Review of a helical minibinder against an AMP-binding enzyme C-terminal domain

A loop tryptophan was the most distinctive residue of the site on this target, the AMP-binding enzyme C-terminal domain-containing protein from an Actinomycetes bacterium. All structures and binding changes described here were computational predictions, not observations.

Target sequence: MDRESDMILSGGVNIYPREIEDALLLHPEIVEVAVVGRPSREWGEEVVAYVVTNSSRPVEQLVAEAIGDVAPYKRPRQTFLVESLPRNSTGKLLKRELRDQAAATGTTPEVSA

Starting binder, 83 residues: SRALRAADKETDDQVSAVLDRSEKIFKGIRAEARQLRRETGDRKLAAAYLEAELSIAIAGMLREIEGINESHRREREAILRNQ

Predicted complex (target, then binder):
């Protein structure tokens, strides 16, 4: 009984990646985007974005320009600039791989080691 | 409809306010835990403080959000009933 969609539950609130992805894709310098959730101690899940651009500008600035109508709590907590998004042989985006990558980035409330 | 859009926007604003306050609270708790570790040198004590205080703060945030979502659901139902 997995979530059928790729919905993100953050701070008790349902967030739908498509809303965010659609907003970001309106920006002419954003070529591809995938929005996923990653585990968060405080939030349950938090929103992150993987973005492919055709620009040398900081990806956070491009996201800030594109995200204006999306409520602040839905906006990516972190954006990753990537060269490409993972796809299978038919071109389908492999969000499971991105969720796994994102989970690895969000984990460490660390003791110093 | 305009009524539904207005209700949704008000809810987004209310949620944003709770989450913004909660983020400040979480940052404060983490700063207190760091201070406790510096003052005592005791990592286990600081970690226990952090876990206990974050758990309380998270529960409070979730109760506030649940209340907002419940009020929002009732308001949307009333609007739809009147159409």
């Amino acid at each position: 009984m997995d979530r059928e969609s790729d919905m993100i539950l953050s701070g008790g609130v349902n967030i739908y990646p498509r809303e965010i992805e659609d907003a970001l894709l309106l920006h002419p310098e954003i070529v591809e985007v995938a929005v996923v959730g990653r585990p968060s101690r405080e939030w349950g899940e938090e929103v992150v974005a993987y973005v492919v651009t055709n620009s040398s500008r900081p990806v956070e600035q491009l996201v800030a320009e594109a995200i204006g109508d999306v409520a602040p709590y839905k906006r990516p907590r972190q954006t990753f600039l990537v060269e490409s998004l993972p796809r299978n042989s038919t071109g389908k985006l492999l969000k499971r791989e991105l969720r796994d990558q994102a989970a690895a980035t969000g984990t460490t409330p660390e003791v110093s080691a | 409809s305009r009524a539904l859009r207005a209700a949704d926007k008000e809810t987004d604003d209310q949620v944003s306010a709770v989450l913004d306050r909660s983020e400040k609270i979480f940052k404060g708790i983490r700063a207190e835990a760091r201070q406790l570790r510096r003052e005592t040198g005791d990592r286990k004590l600081a970690a226990a403080y952090l876990e206990a205080e974050l758990s309380i703060a998270i529960a409070g945030m979730l109760r506030e959000i649940e209340g907002i979502n419940e009020s929002h659901r009732r308001e949307r139902e009333a609007i739809l009933r009147n159409q």

In the starting model, that tryptophan, W43, touched the binder's L19, E23, F26 and M61. Along binder helix 1, D12, V15 and L19 met target Y73, while E23 and R30 formed salt bridges with target R77 and E42, respectively. From helix 2, I58 rested against target R41 and E42, and M61 and I65 covered the target's G11 to V13. Each step mutated the best design so far, called the reference, and was compared with it.

Step 1. F26E and L62S together had a strongly negative predicted effect. In the reference, binder F26 lay against target E42 and W43, while L62 on helix 2 grazed target G11 and G12. The variant had no reliable pose. Replacing an aromatic ring with an acid beside E42 could have cost packing and added repulsion, but the two mutations were not tested separately.

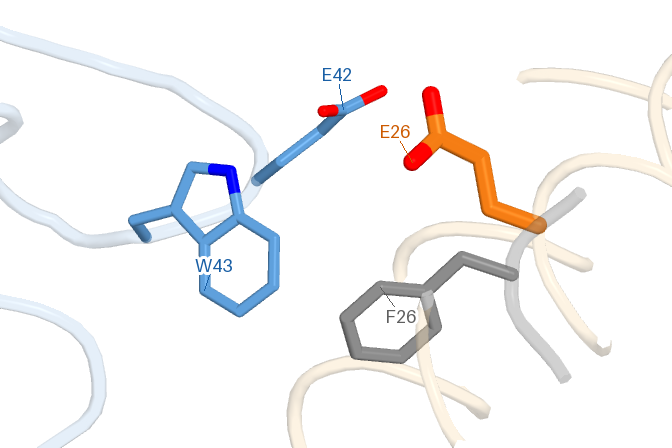
F26E beside target E42 and W43, with the old side chain in gray, the new one in orange and target residues in blue. Throughout, dashed lines are the polar contacts of just the one model drawn; some don't hold up in repeat predictions, and the text doesn't count them.

Step 2. For D12L with M61F, the predicted effect was strongly negative. Binder D12 had contacted target A71 and hydrogen-bonded to Y73, and M61 had fitted against target G11 and W43. Leucine could not supply a side-chain hydrogen bond, and a rigid ring may have fitted less well than methionine. With the variant's placement uncertain, neither explanation could be singled out.

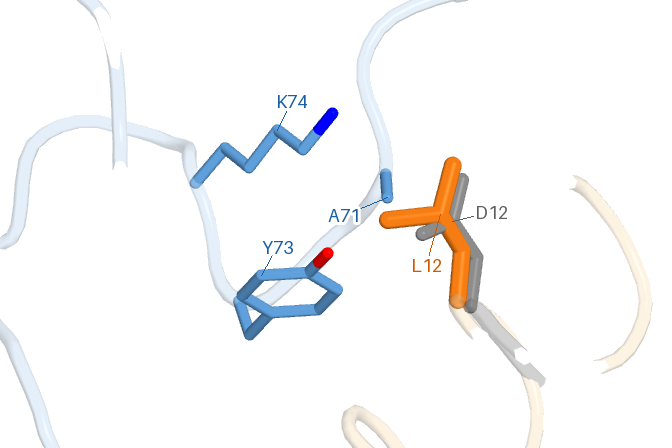
D12L, overlaid on the reference pose, with target A71, Y73 and K74.

Step 3. L62M alone was negative in the prediction. The binder's leucine had only brushed target G11 and G12, and the methionine variant could not be placed with confidence. So light a contact did not explain the loss.

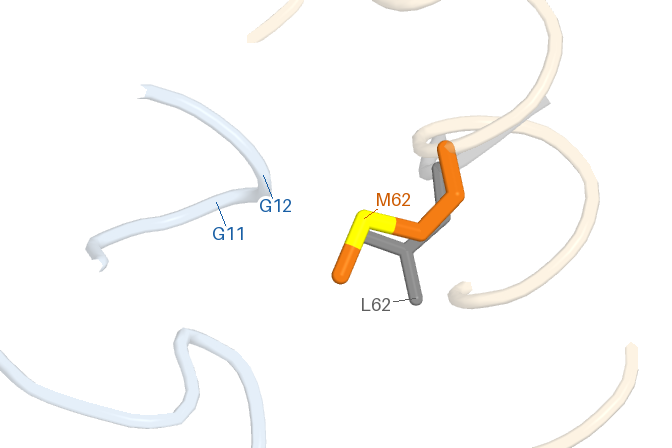
L62M near target G11 and G12.

Step 4. M61R produced a large negative predicted effect. Binder M61 had offered a flexible, nonpolar surface to target G11 and W43. No dependable pose emerged for arginine, though the cost of partly burying a charge there was a plausible cause.

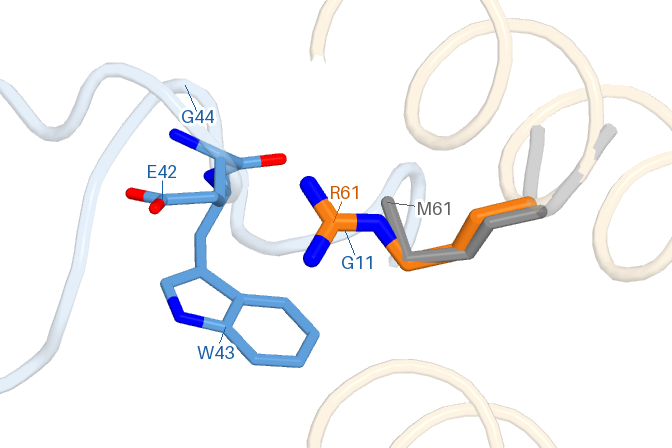
M61R, overlaid on the reference pose, with target G11, E42, W43 and G44.

Step 5. The prediction for E23P plus L62I was strongly negative. Binder E23 had leaned on target W43 and paired with R77, whereas L62 had little contact. Proline removed the charge and probably disturbed helix 1, but the binding geometry was unresolved and the isoleucine's share unknown.

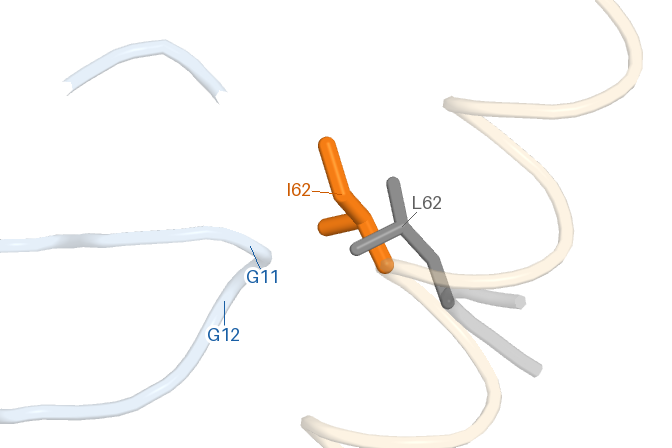
L62I near target G11 and G12.

Step 6. Combining L62F with N69L gave a strongly negative predicted effect. Both helix 2 residues had sat at the fringe of the interface, L62 by target G11 and G12 and N69 by G12. The variant lacked a trustworthy pose, and those faint contacts did not account for so large a change.

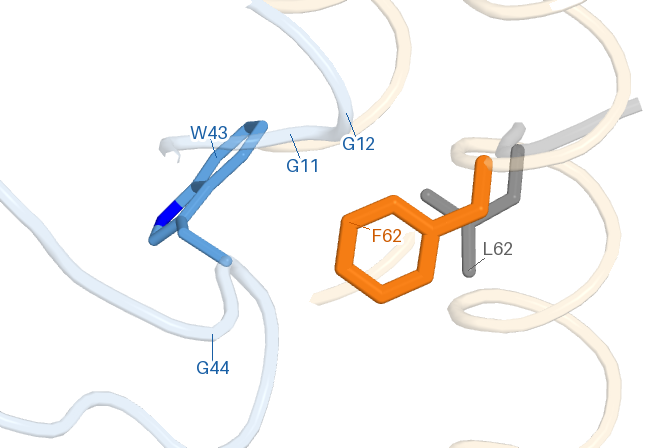
L62F, overlaid on the reference pose, with target G11, G12, W43 and G44.

Step 7. D12S and L19M were, as a pair, strongly negative in predicted effect. Binder D12 had hydrogen-bonded to target Y73, and L19 had touched both W43 and Y73. Serine may have been too short to keep the bond, or methionine too mobile against the rings. The variant's uncertain placement left both possibilities open.

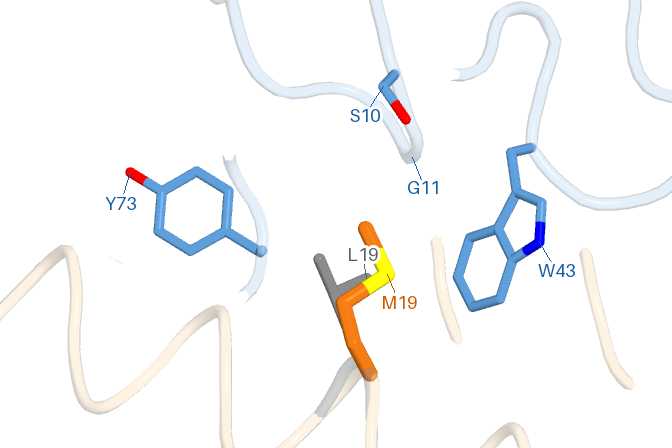
L19M, overlaid on the reference pose, with target S10, G11, W43 and Y73.

Step 8. On its own, F26L had a strongly negative predicted effect. Leucine kept the position hydrophobic but gave up the broad ring that had covered target E42 and W43. Although no reliable complex was obtained, the result suggested that hydrophobicity alone was insufficient.

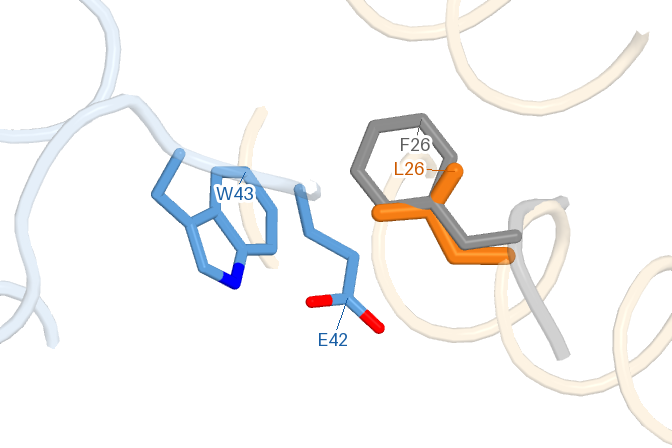
F26L beside target E42 and W43.

Step 9. With F26I, the predicted effect was also strongly negative, and the pose was again uncertain. Like leucine and glutamate before it, isoleucine lacked an aromatic face to present to target E42 and W43. The size and flatness of phenylalanine therefore seemed to matter at this binder position.

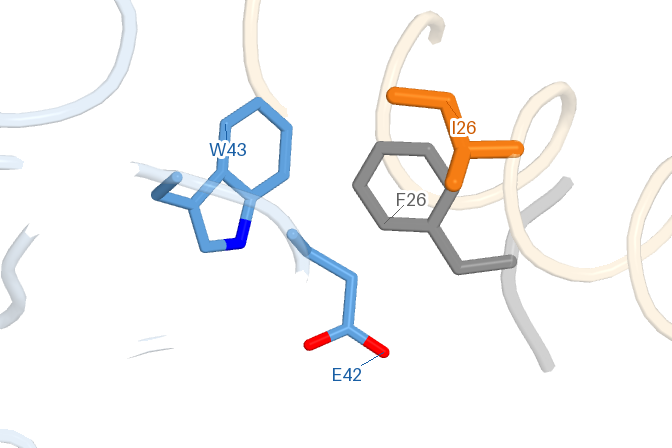
F26I beside target E42 and W43.

Step 10. E23W came out strongly negative in the prediction. Tryptophan could not reproduce the binder's salt bridge to target R77, and it added bulk next to W43. Either could have been responsible, since the new ring's position was not established.

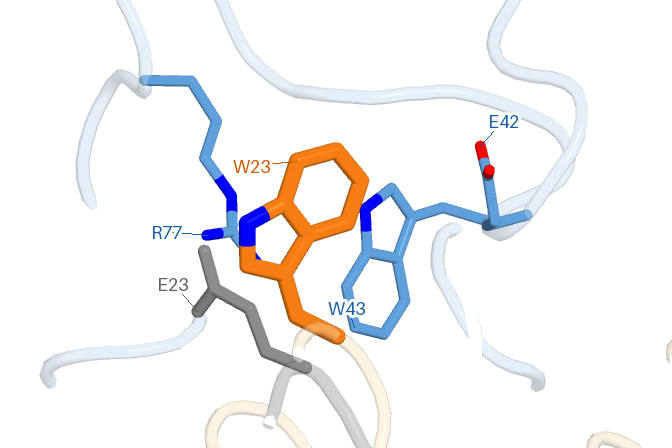
E23W with target E42, W43 and R77.

Step 11. The predicted effect of M61L with L62F was negative. These helix 2 neighbours had faced the target's glycine loop, with M61 also reaching W43. Branched leucine may have followed that surface less well than methionine, but no firm pose supported this, and the phenylalanine could equally have contributed.

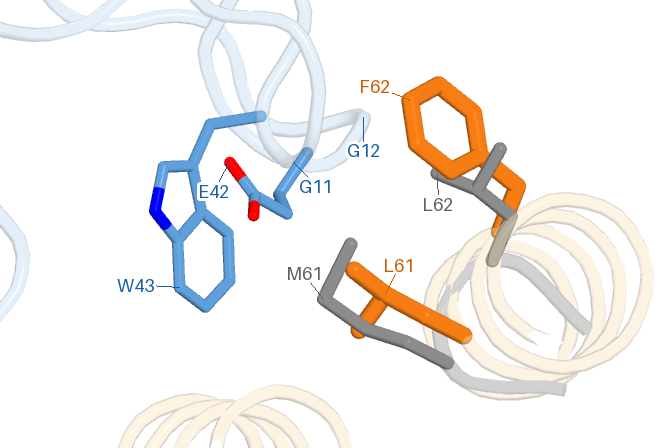
M61L and L62F with target G11, G12, E42 and W43.

Step 12. V15F and E23Y brought a large negative predicted effect. Binder V15 had rested on target Y73, and E23 had engaged W43 and R77. The variant could not be positioned reliably. Tyrosine, like proline and tryptophan, removed the acid opposite R77, a possible common cause, although crowding by binder F15 was not excluded.

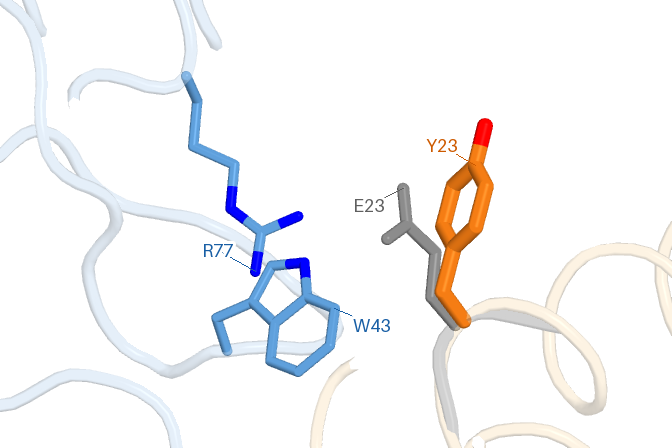
E23Y, overlaid on the reference pose, with target W43 and R77.

Step 13. For L19P, the predicted effect was strongly negative. Binder L19 had spanned target W43 and Y73 from within helix 1. No convincing pose was found for the variant, but proline, with its short reach and missing backbone NH, probably compromised both the packing and the helix.

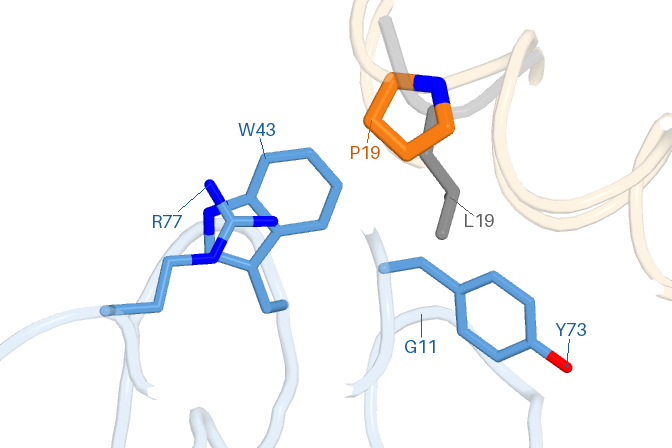
L19P, overlaid on the reference pose, with target G11, W43, Y73 and R77.

Step 14. R30K had a positive predicted effect, and this variant replaced the starting design as the reference. On helix 1, lysine kept the salt bridge that arginine had made with target E42. A positive charge evidently remained compatible with that acid, but the unchanged contact did not explain the gain.

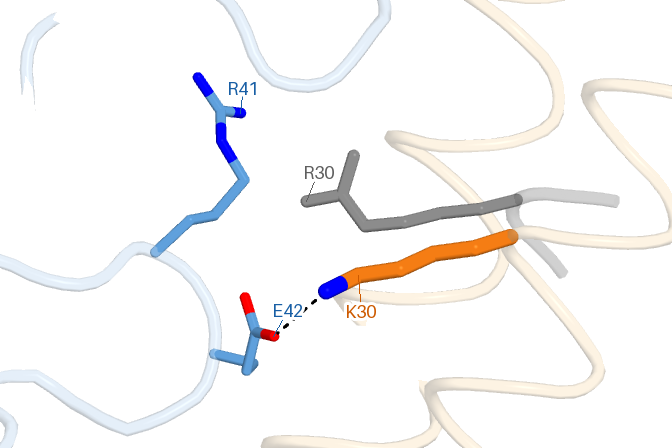
R30K with target R41 and E42.

Step 15. L62M, now added to the K30 design, was negative in predicted effect. This time the methionine was modelled lying against target G11 and G12, which leucine had only skimmed. Closer contact thus did not improve the prediction. The cost of ordering a more flexible side chain may have outweighed it.

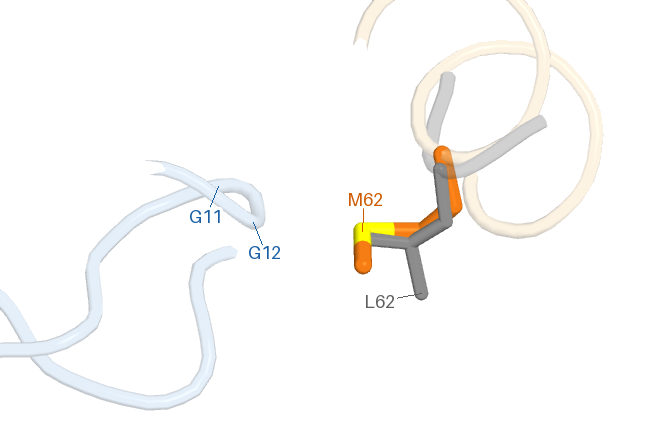
L62M beside target G11 and G12.

Step 16. The prediction for R37L was strongly negative. Binder R37 on helix 1 had just reached A113, the target's last residue, and leucine made no consistent target contact. That small difference hardly explained the result. Arginine may instead have helped through longer-range electrostatics or the binder's own stability.

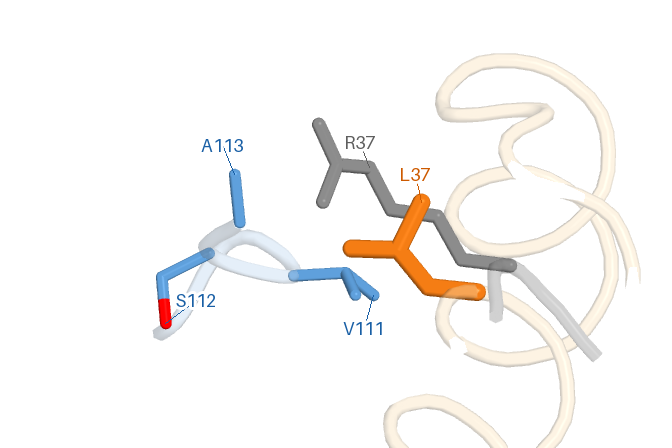
R37L near target V111, S112 and A113.

Step 17. A47E with L50E gave a positive predicted effect, and both joined K30 in the reference. On helix 2, position 47 exchanged a glancing contact with target V111 for one with E110. Position 50 stopped leaning on target E110 and formed a salt bridge with R41. Binder L54 also gained contact with R41, while binder K30 came close to that like charge. The new bridge plausibly outweighed this repulsion, though neither mutation was isolated.

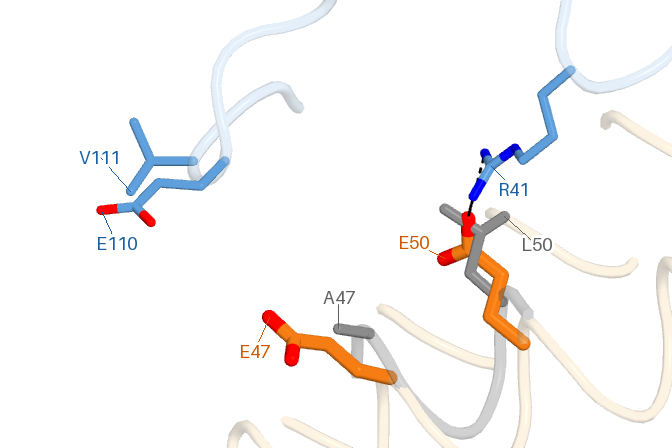
L50E and A47E with target R41, E110 and V111.

Step 18. M61R, made in the updated reference, had a strongly negative predicted effect. Arginine retained the contacts with target G11 and W43 and added hydrogen bonds to the backbone of G11 and E42, while binder D12 lost its contact with target A71. As in step 4, taking a charged group out of water may have been costly, apparently more than the new bonds repaid.

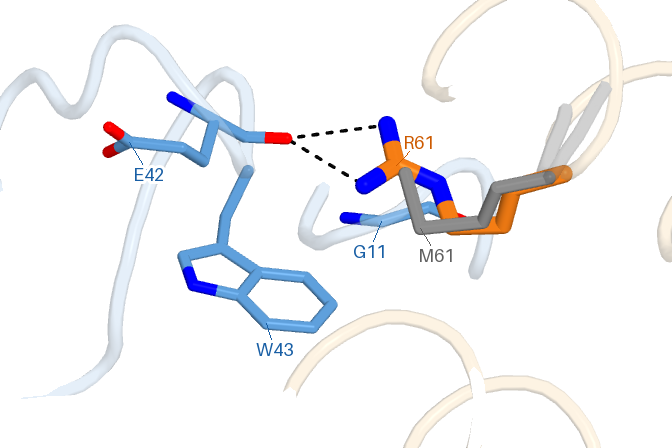
M61R with target G11, E42 and W43.

Step 19. L19F had a strongly positive predicted effect and was kept. Phenylalanine preserved the leucine's contacts with target W43 and Y73 and extended to S10, G11 and V13. Elsewhere on helix 1, D12 gained a salt bridge with target K74, and S16 settled against target P72 and hydrogen-bonded to the Y73 backbone. The ring probably filled a hollow that leucine had left partly empty and helped seat the helix, offering a broad face that methionine and proline lacked.

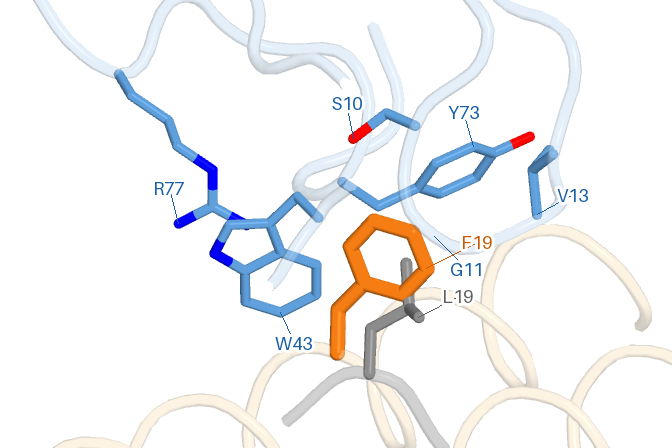
L19F among target S10, G11, V13, W43, Y73 and R77.

The best design overall carried L19F, R30K, A47E and L50E. Relative to the start, their combined predicted effect was strongly positive, and the interface was modelled with confidence.

Final binder: SRALRAADKETDDQVSAVFDRSEKIFKGIKAEARQLRRETGDRKLAEAYEEAELSIAIAGMLREIEGINESHRREREAILRNQ

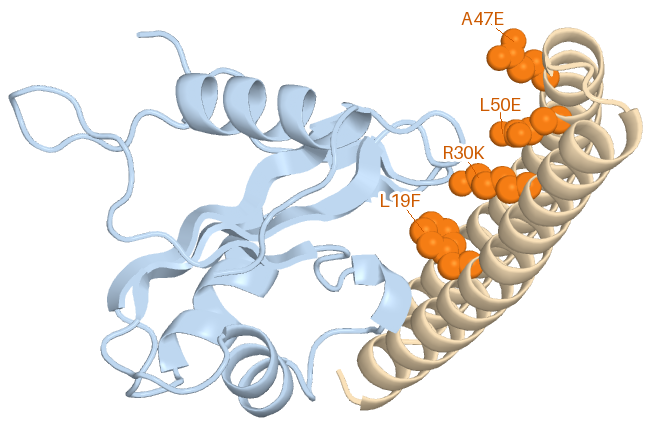
The whole final complex, with the target in pale blue, the binder in pale orange and side chains that differ from the start as orange spheres.

The predictions favored a binder that surrounded target W43 with phenylalanines at positions 19 and 26 and a flexible, uncharged methionine at 61. Nonpolar binder residues extended this core, with V15 on target Y73, L62 and I65 along G11 to V13, and L54 and I58 over the R41 and E42 stretch. Around it, the preferred design matched the target's charges: binder D12 with K74, E23 with R77, K30 with E42 and E50 with R41. Small, polar S16 supplied a hydrogen bond to the target backbone. Single mutations supported the interface choices at 19, 23, 26, 30, 61 and 62, while the others rested on paired mutations or modelled contacts alone.

The predictions disfavored aliphatic replacements for binder F26, replacement of the acid at 23, arginine at 61, methionine at 62, leucine in place of R37 and proline within helix 1. Added contacts did not by themselves improve predicted binding. The largest gain came from an aromatic side chain that reached further across the site while the existing packing and salt bridges stayed in place.